# Shaping a minibinder against an LppA-like lipoprotein

Our target is an LppA-like lipoprotein from Saccharothrix: MLGVSLLIGLHAAWTEDDDPVPPTRAEAEAVLDETVRYARSGAYTLLCEAIADADATCRNLVESARQSGWAPTQDRPEVVGVRRSGLSTVLELRGTRTDGSTFTSDFAVVRDHRGLRGSTPIYWSGVTIVS

We start from this 75-residue minibinder: QKPKELKFTKADLKAMQKGSAEFRELLKSNLSDEERKEFAKQFVKKTKLDNKIDIDDNFNVDQIFYAFERVRRSQ

Let's walk around the site. A short binder strand, through L6 and F8, pairs its backbone with target G126, T128 and V130. The loop before it rests on target W70. The binder's fourth helix runs from target S64 and L61, past V127, to the target's charged D53 and D106.

Every structure and outcome here comes from computation, with no affinity measured. We compare each mutant with the current lead, our best design so far. Replacements are always in the binder, and the partners they touch belong to the target.

## The fourth helix and the strand

We begin with S29K+E69N+S74L. Loop residue S29 has no lasting partner, while on the fourth helix E69 sits near the like-charged target D53 and S74 grazes S85. With these in place, the binder is predicted to underperform the starting design, which we keep. No reliable bound structure emerges, so contacts cannot tell us why.

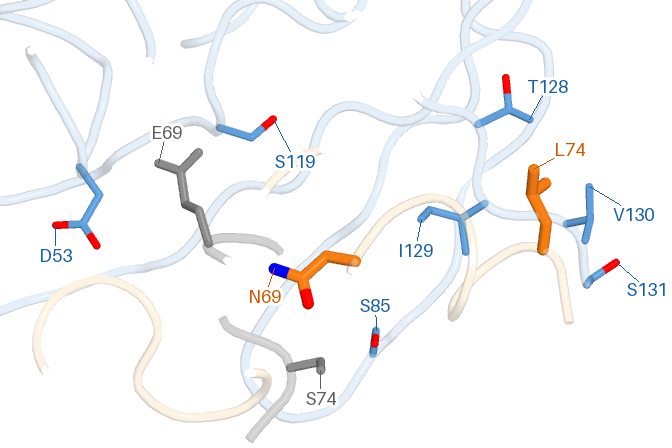
E69N and S74L near target D53, S85 and S119, with old side chains gray, new ones orange and target residues blue. Each close-up shows one of several predicted models, with close polar atoms joined by dashes; the text follows the consensus of the predictions, so the two can differ.

Next comes K7T+N58Q+F59L. Strand residue K7 brushes target T128 and V130; N58 and F59, early in the fourth helix, make no stable contact. The prediction classes this mutant as affinity-enhancing, and it becomes the current lead. T7 packs against V130, Q58 against S64, and L59 against S64, A65 and W70. Binder E5 also gains a salt bridge to R97. The added packing may outweigh hydrogen bonds lost nearby, though we cannot credit any single replacement.

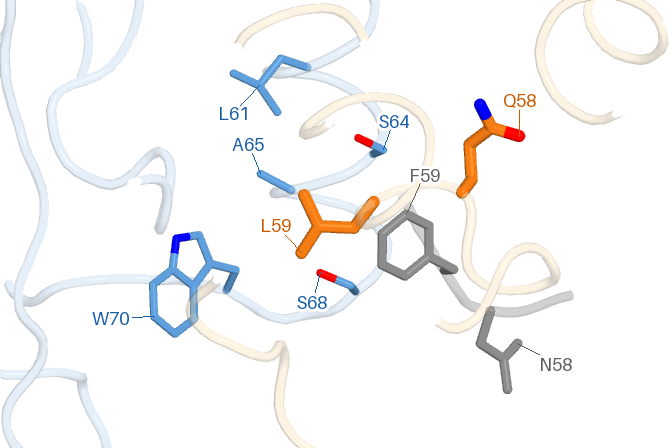
F59L and N58Q beside target S64, A65 and W70.

Now take L59V+Y66F. L59 has the partners we just met, and Y66, in mid-helix, nestles among target L61, T120, P121 and V127. The pair is a large setback for predicted binding, with no dependable pose. Valine shortens the reach and phenylalanine removes a hydroxyl; either loss could matter.

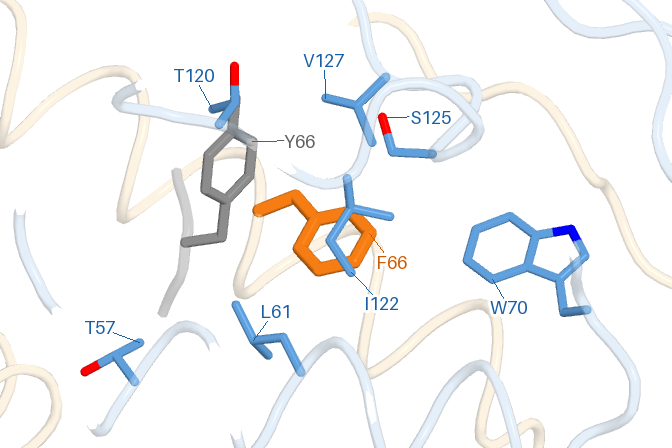
Y66F among target L61, T120, I122 and V127.

## The N-terminal loop and the W70 patch

In K2I+E5M, K2 has no steady partner, while E5 lies against target W70 and F103, pairs with R97 and hydrogen-bonds to T104. The computed verdict is strongly detrimental, and the binder's placement becomes uncertain. Methionine cannot reproduce glutamate's polar interactions, which may be the cost.

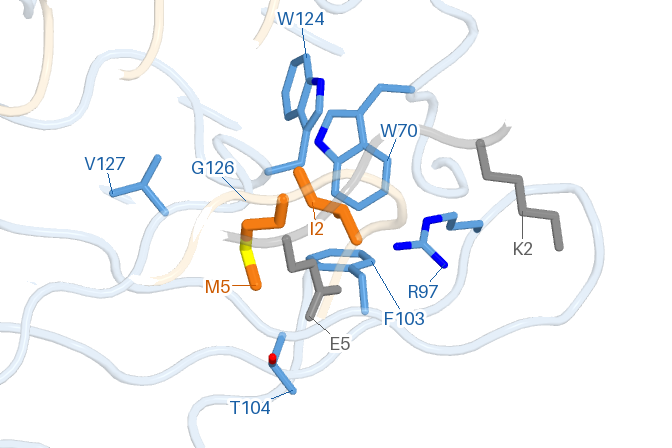
E5M and K2I near target W70, R97 and T104.

What about K2S+R36Y+L59D? K2 is unengaged, R36 on the second helix skims target N60, and L59 covers A65 and W70. Engineered into the current lead, these greatly loosen predicted binding, leaving no convincing pose. A carboxylate on that largely nonpolar patch is a plausible culprit, though it is not tested alone.

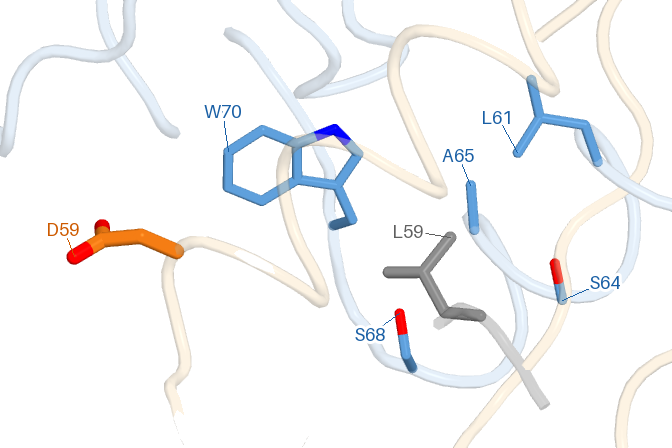
L59D facing target S64, A65 and W70.

## The C-terminal end of the fourth helix

Consider K28E+S74L. Loop residue K28 holds no target contact, and S74 lightly meets the target stretch from S85 to S88. Judged against the current lead, the pair confers greatly improved predicted binding, and we carry both forward. Yet E28 has no partner either, and L74 only grazes S85. Elsewhere, binder Y66 gains hydrogen bonds to the backbone of T120 and I122. Perhaps the helix seats better; the replaced residues' own contacts explain little.

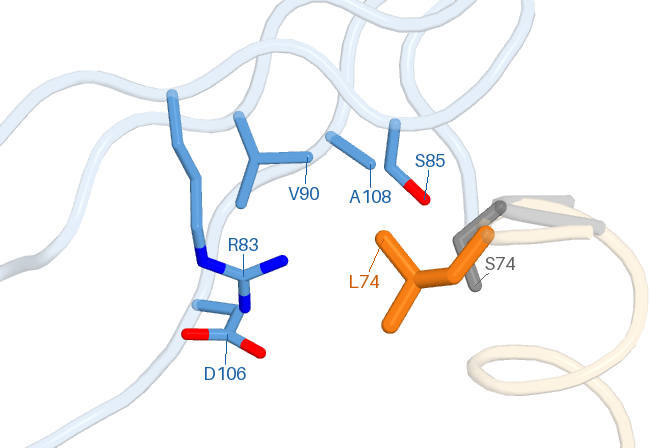
S74L near target R83, S85 and V90.

We turn to L27M+R73Y+L74S. L27, in the first helix, is off the interface, R73 forms a salt bridge with target D53, and L74 brushes S85. With these in place, the modelled binder falls far short of the current lead. Y73 still hydrogen-bonds to D53, while M27 and S74 engage little or nothing. Losing the charge pair may hurt, as may undoing the leucine.

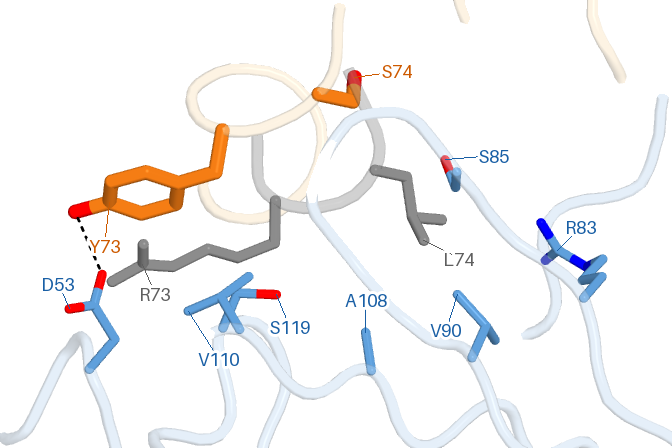
R73Y and L74S near target D53, S85 and V110.

T7K+E69D+R70K changes T7, resting on target V130; E69, against A54 and T57; and R70, which pairs with D106 and lies across A108 and I129. Its predicted class is strongly affinity-reducing. K7 keeps V130, but D69 scarcely reaches S119, and K70 touches D106 and I129 without the salt bridge. Both helix charges are conserved, suggesting that reach and shape matter here.

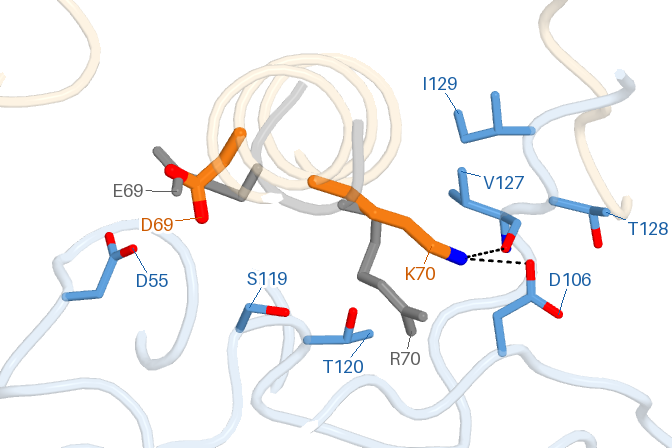
R70K and E69D near target D106, S119 and I129.

## The loop facing target R97

Now E5N+T9D, on either side of the strand. E5 touches target W70 and G126 and pairs with R97, while T9 leans on V130. Introduced together, they are a setback for predicted binding. N5 hydrogen-bonds to R97 and the backbone of T102 and T104, but D9 hardly meets V130, and binder P3 leaves W70. The lost packing may outweigh the new bonds.

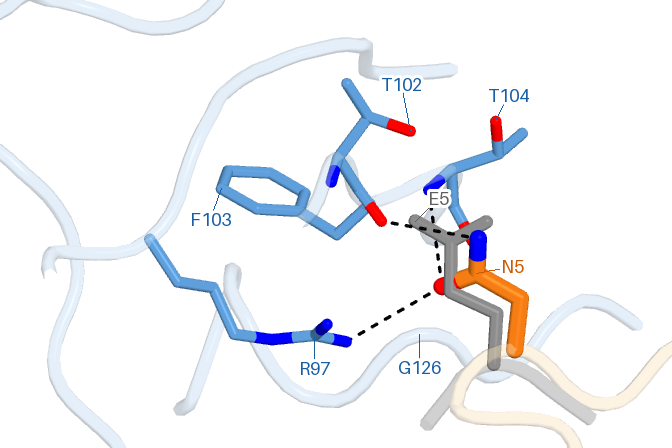
E5N beside target R97, T102 and T104.

Then E5N+L13V+E69N. E5 starts with the same partners, L13 in the first helix contacts target I129, and E69 rests on A54 and T57. The computed verdict is beneficial, and all three enter the current lead. N5 again bonds to R97, V13 only skims I129, and N69 hydrogen-bonds to D53 and the S119 backbone. A neutral amide plausibly suits that acidic neighbor. Still, E5N and E69N have each appeared in a losing mutant, so context matters.

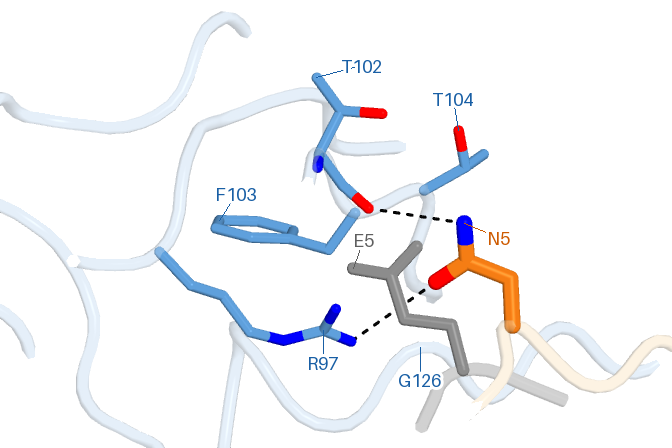
E5N with target R97, T102 and G126.

## The central helix face and its scaffold

Let's try Q63D+Y66D+R73H. Q63 bonds to the backbone of target S125, Y66 fills the site around L61, P121 and V127, and R73 pairs with D53 and D112. These replacements sharply loosen predicted binding. D63 and D66 reach only L61, and H73 bonds to D53 without either salt bridge. Stripping the aromatic ring from this site probably contributes.

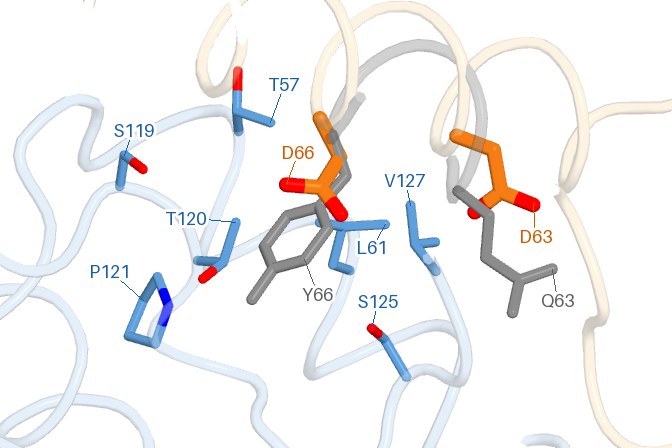
Y66D and Q63D among target L61, S125 and V127.

A21P+I53V alters the first helix and a loop, where neither residue steadily touches the target. Against the current lead, it confers much diminished predicted binding. Both positions stay out of contact, and binder R70 loses its bond to S85, which hardly explains so large a drop. Proline may disturb the helix, or valine the internal packing.

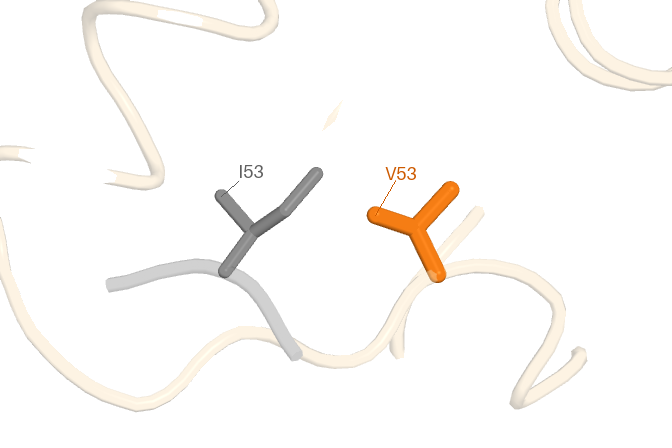
I53V, with no target residue close enough to draw.

Next, L6H+R70E. L6 pairs through its backbone with target G126 and T128. R70 bonds to S85 and covers A108, T120 and I129, though close to the positive R83. With this pair, the binder is expected to trail the current lead by a wide margin. H6 preserves the strand pairing; E70 bonds to S119 but retains only I129 of its old partners, and binder Y66 loses I122. Arginine's reach may be worth more than relief from repulsion.

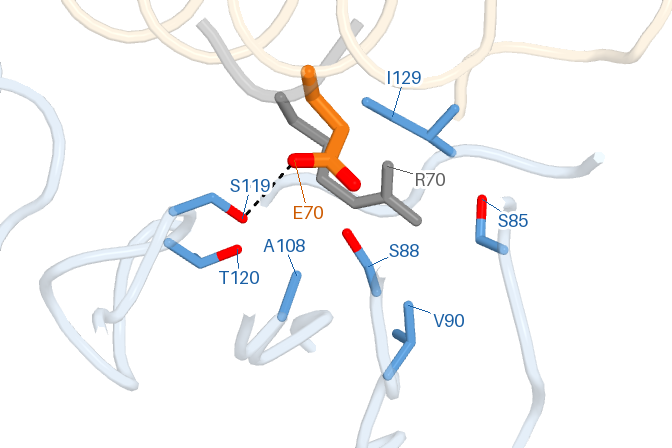
R70E near target S85, A108, S119 and I129.

In D62N+L74F, D62 lies against target N60 and L61 and bonds to S64, while L74 now packs against S85 and S131. The prediction classes it as affinity-reducing. N62 keeps those partners and adds a bond to the N60 backbone, and F74 moves to I129. The lost charge or the bulkier ring could be responsible; the contacts don't settle it.

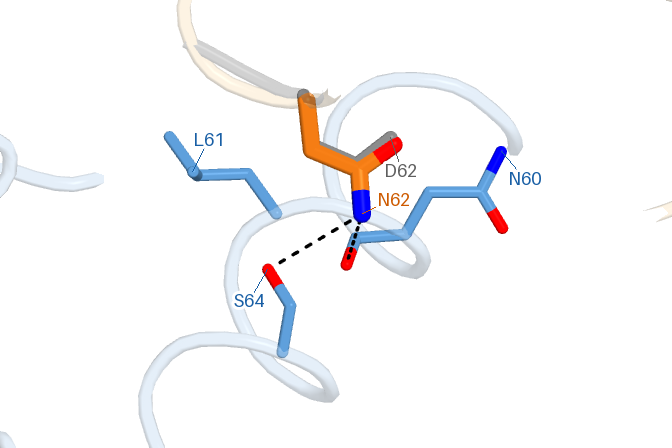
D62N beside target N60, L61 and S64.

Take Y66E+N69D. Besides packing, Y66 bonds to the backbone of target T120 and I122, and N69 bonds to D53 and S119. The pair is a major setback for modelled binding. E66 keeps part of the site but loses P121, I122 and S125, and D69 puts negative charge beside D53. Poorer filling and repulsion likely combine.

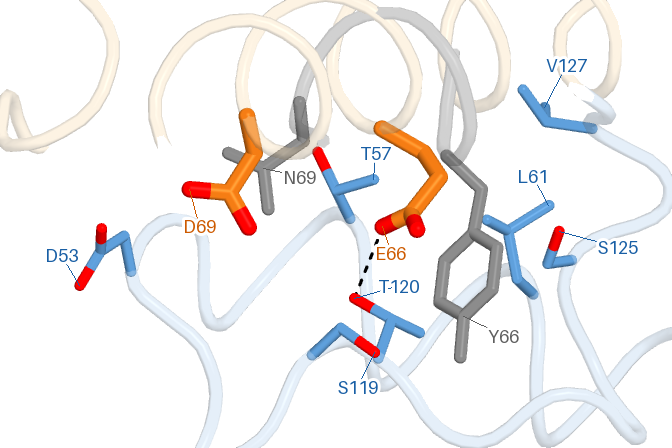
Y66E and N69D near target D53, L61 and T120.

## The edges of the interface and beyond

Now P3M+L59I+D62S. P3 and L59 both touch target W70, L59 also covers S64 and A65, and D62 bonds to S64. The computed verdict is strongly detrimental, and no trustworthy pose remains. Isoleucine, like valine, branches near the backbone and may fit poorly at 59, but its companions could equally be to blame.

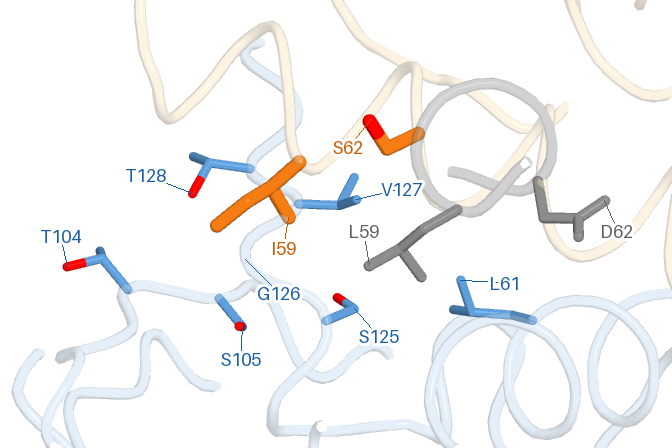
L59I and D62S with target L61, S125 and V127.

R73M+L74V removes an arginine paired with target D53 and D112, and a leucine against S85 and S131. Built into the current lead, it loosens predicted binding. M73 still touches D53 but cannot form a salt bridge, and V74 merely brushes S85 and S88. Both losses plausibly contribute.

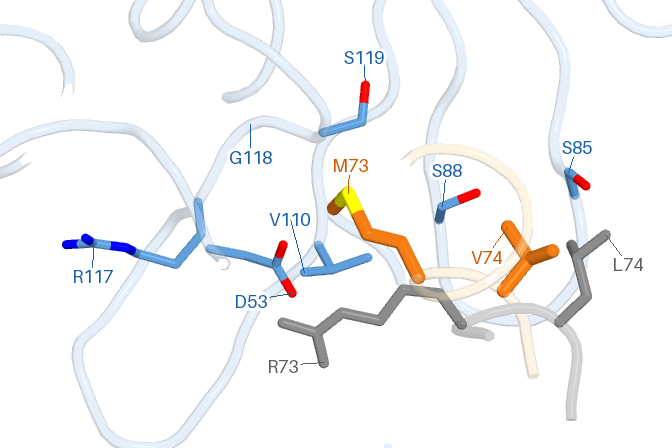
R73M and L74V near target D53, S85 and S88.

Consider S20L+D33A, in the first and second helices, neither with a stable target partner. Judged against the current lead, the pair confers improved predicted binding, and we keep both. Neither new residue engages the target, though binder R70 gains a hydrogen bond to S131. Leucine and alanine favor helices and may steady the fold, but the contacts leave the reason open.

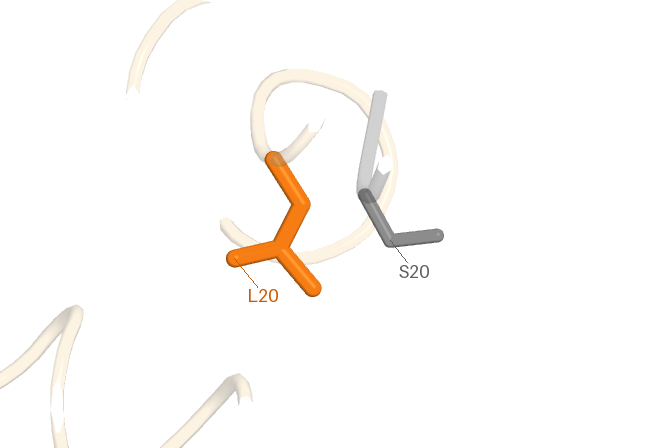
S20L, with no target residue near enough to show.

## What this target wants

Our best design, predicted to bind far better than the start, carries E5N+K7T+L13V+S20L+K28E+D33A+N58Q+F59L+E69N+S74L.

Here is its sequence: QKPKNLTFTKADVKAMQKGLAEFRELLESNLSAEERKEFAKQFVKKTKLDNKIDIDDQLNVDQIFYAFNRVRRLQ

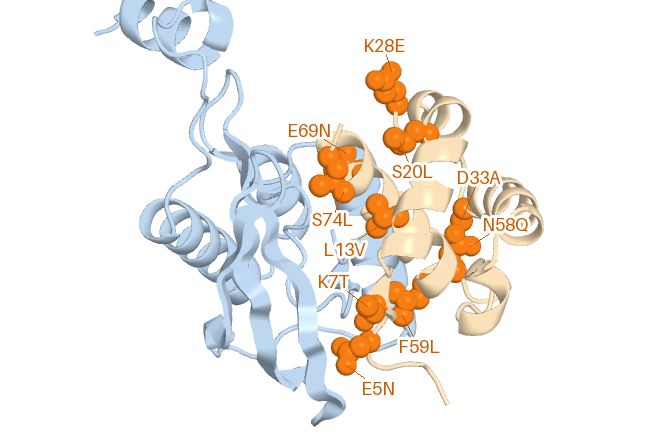
The whole final complex, with the target pale blue, the binder pale orange and side chains that differ from the start as orange spheres.

So what do the predictions favor? Replacements come in groups here, so each preference is an inference. They favor a binder strand whose positions 6 and 8 pair with the target backbone from G126 to V130, with F8 covering V127 and I129. Just before it, position 5 suits a hydrogen-bonding side chain, asparagine or glutamate.

Along the fourth helix, they favor leucine at 59 against target A65 and W70, aspartate at 62 bonding to S64, and glutamine at 63 reaching the S125 backbone. At the center, tyrosine at 66 supplies both a ring for packing and hydrogen bonds to the target backbone. Facing target D53, they prefer neutral asparagine at 69 and positive arginine at 73. Arginine at 70 spans the surface from target S85 to I129, and leucine at 74 closes the edge.

The predictions disfavor mutants with acids at 59, 63, 66 or 70, aspartate at 69, valine or isoleucine at 59, or either arginine replaced. They also respond to residues away from the target, where helix-friendly side chains appear a better choice than proline.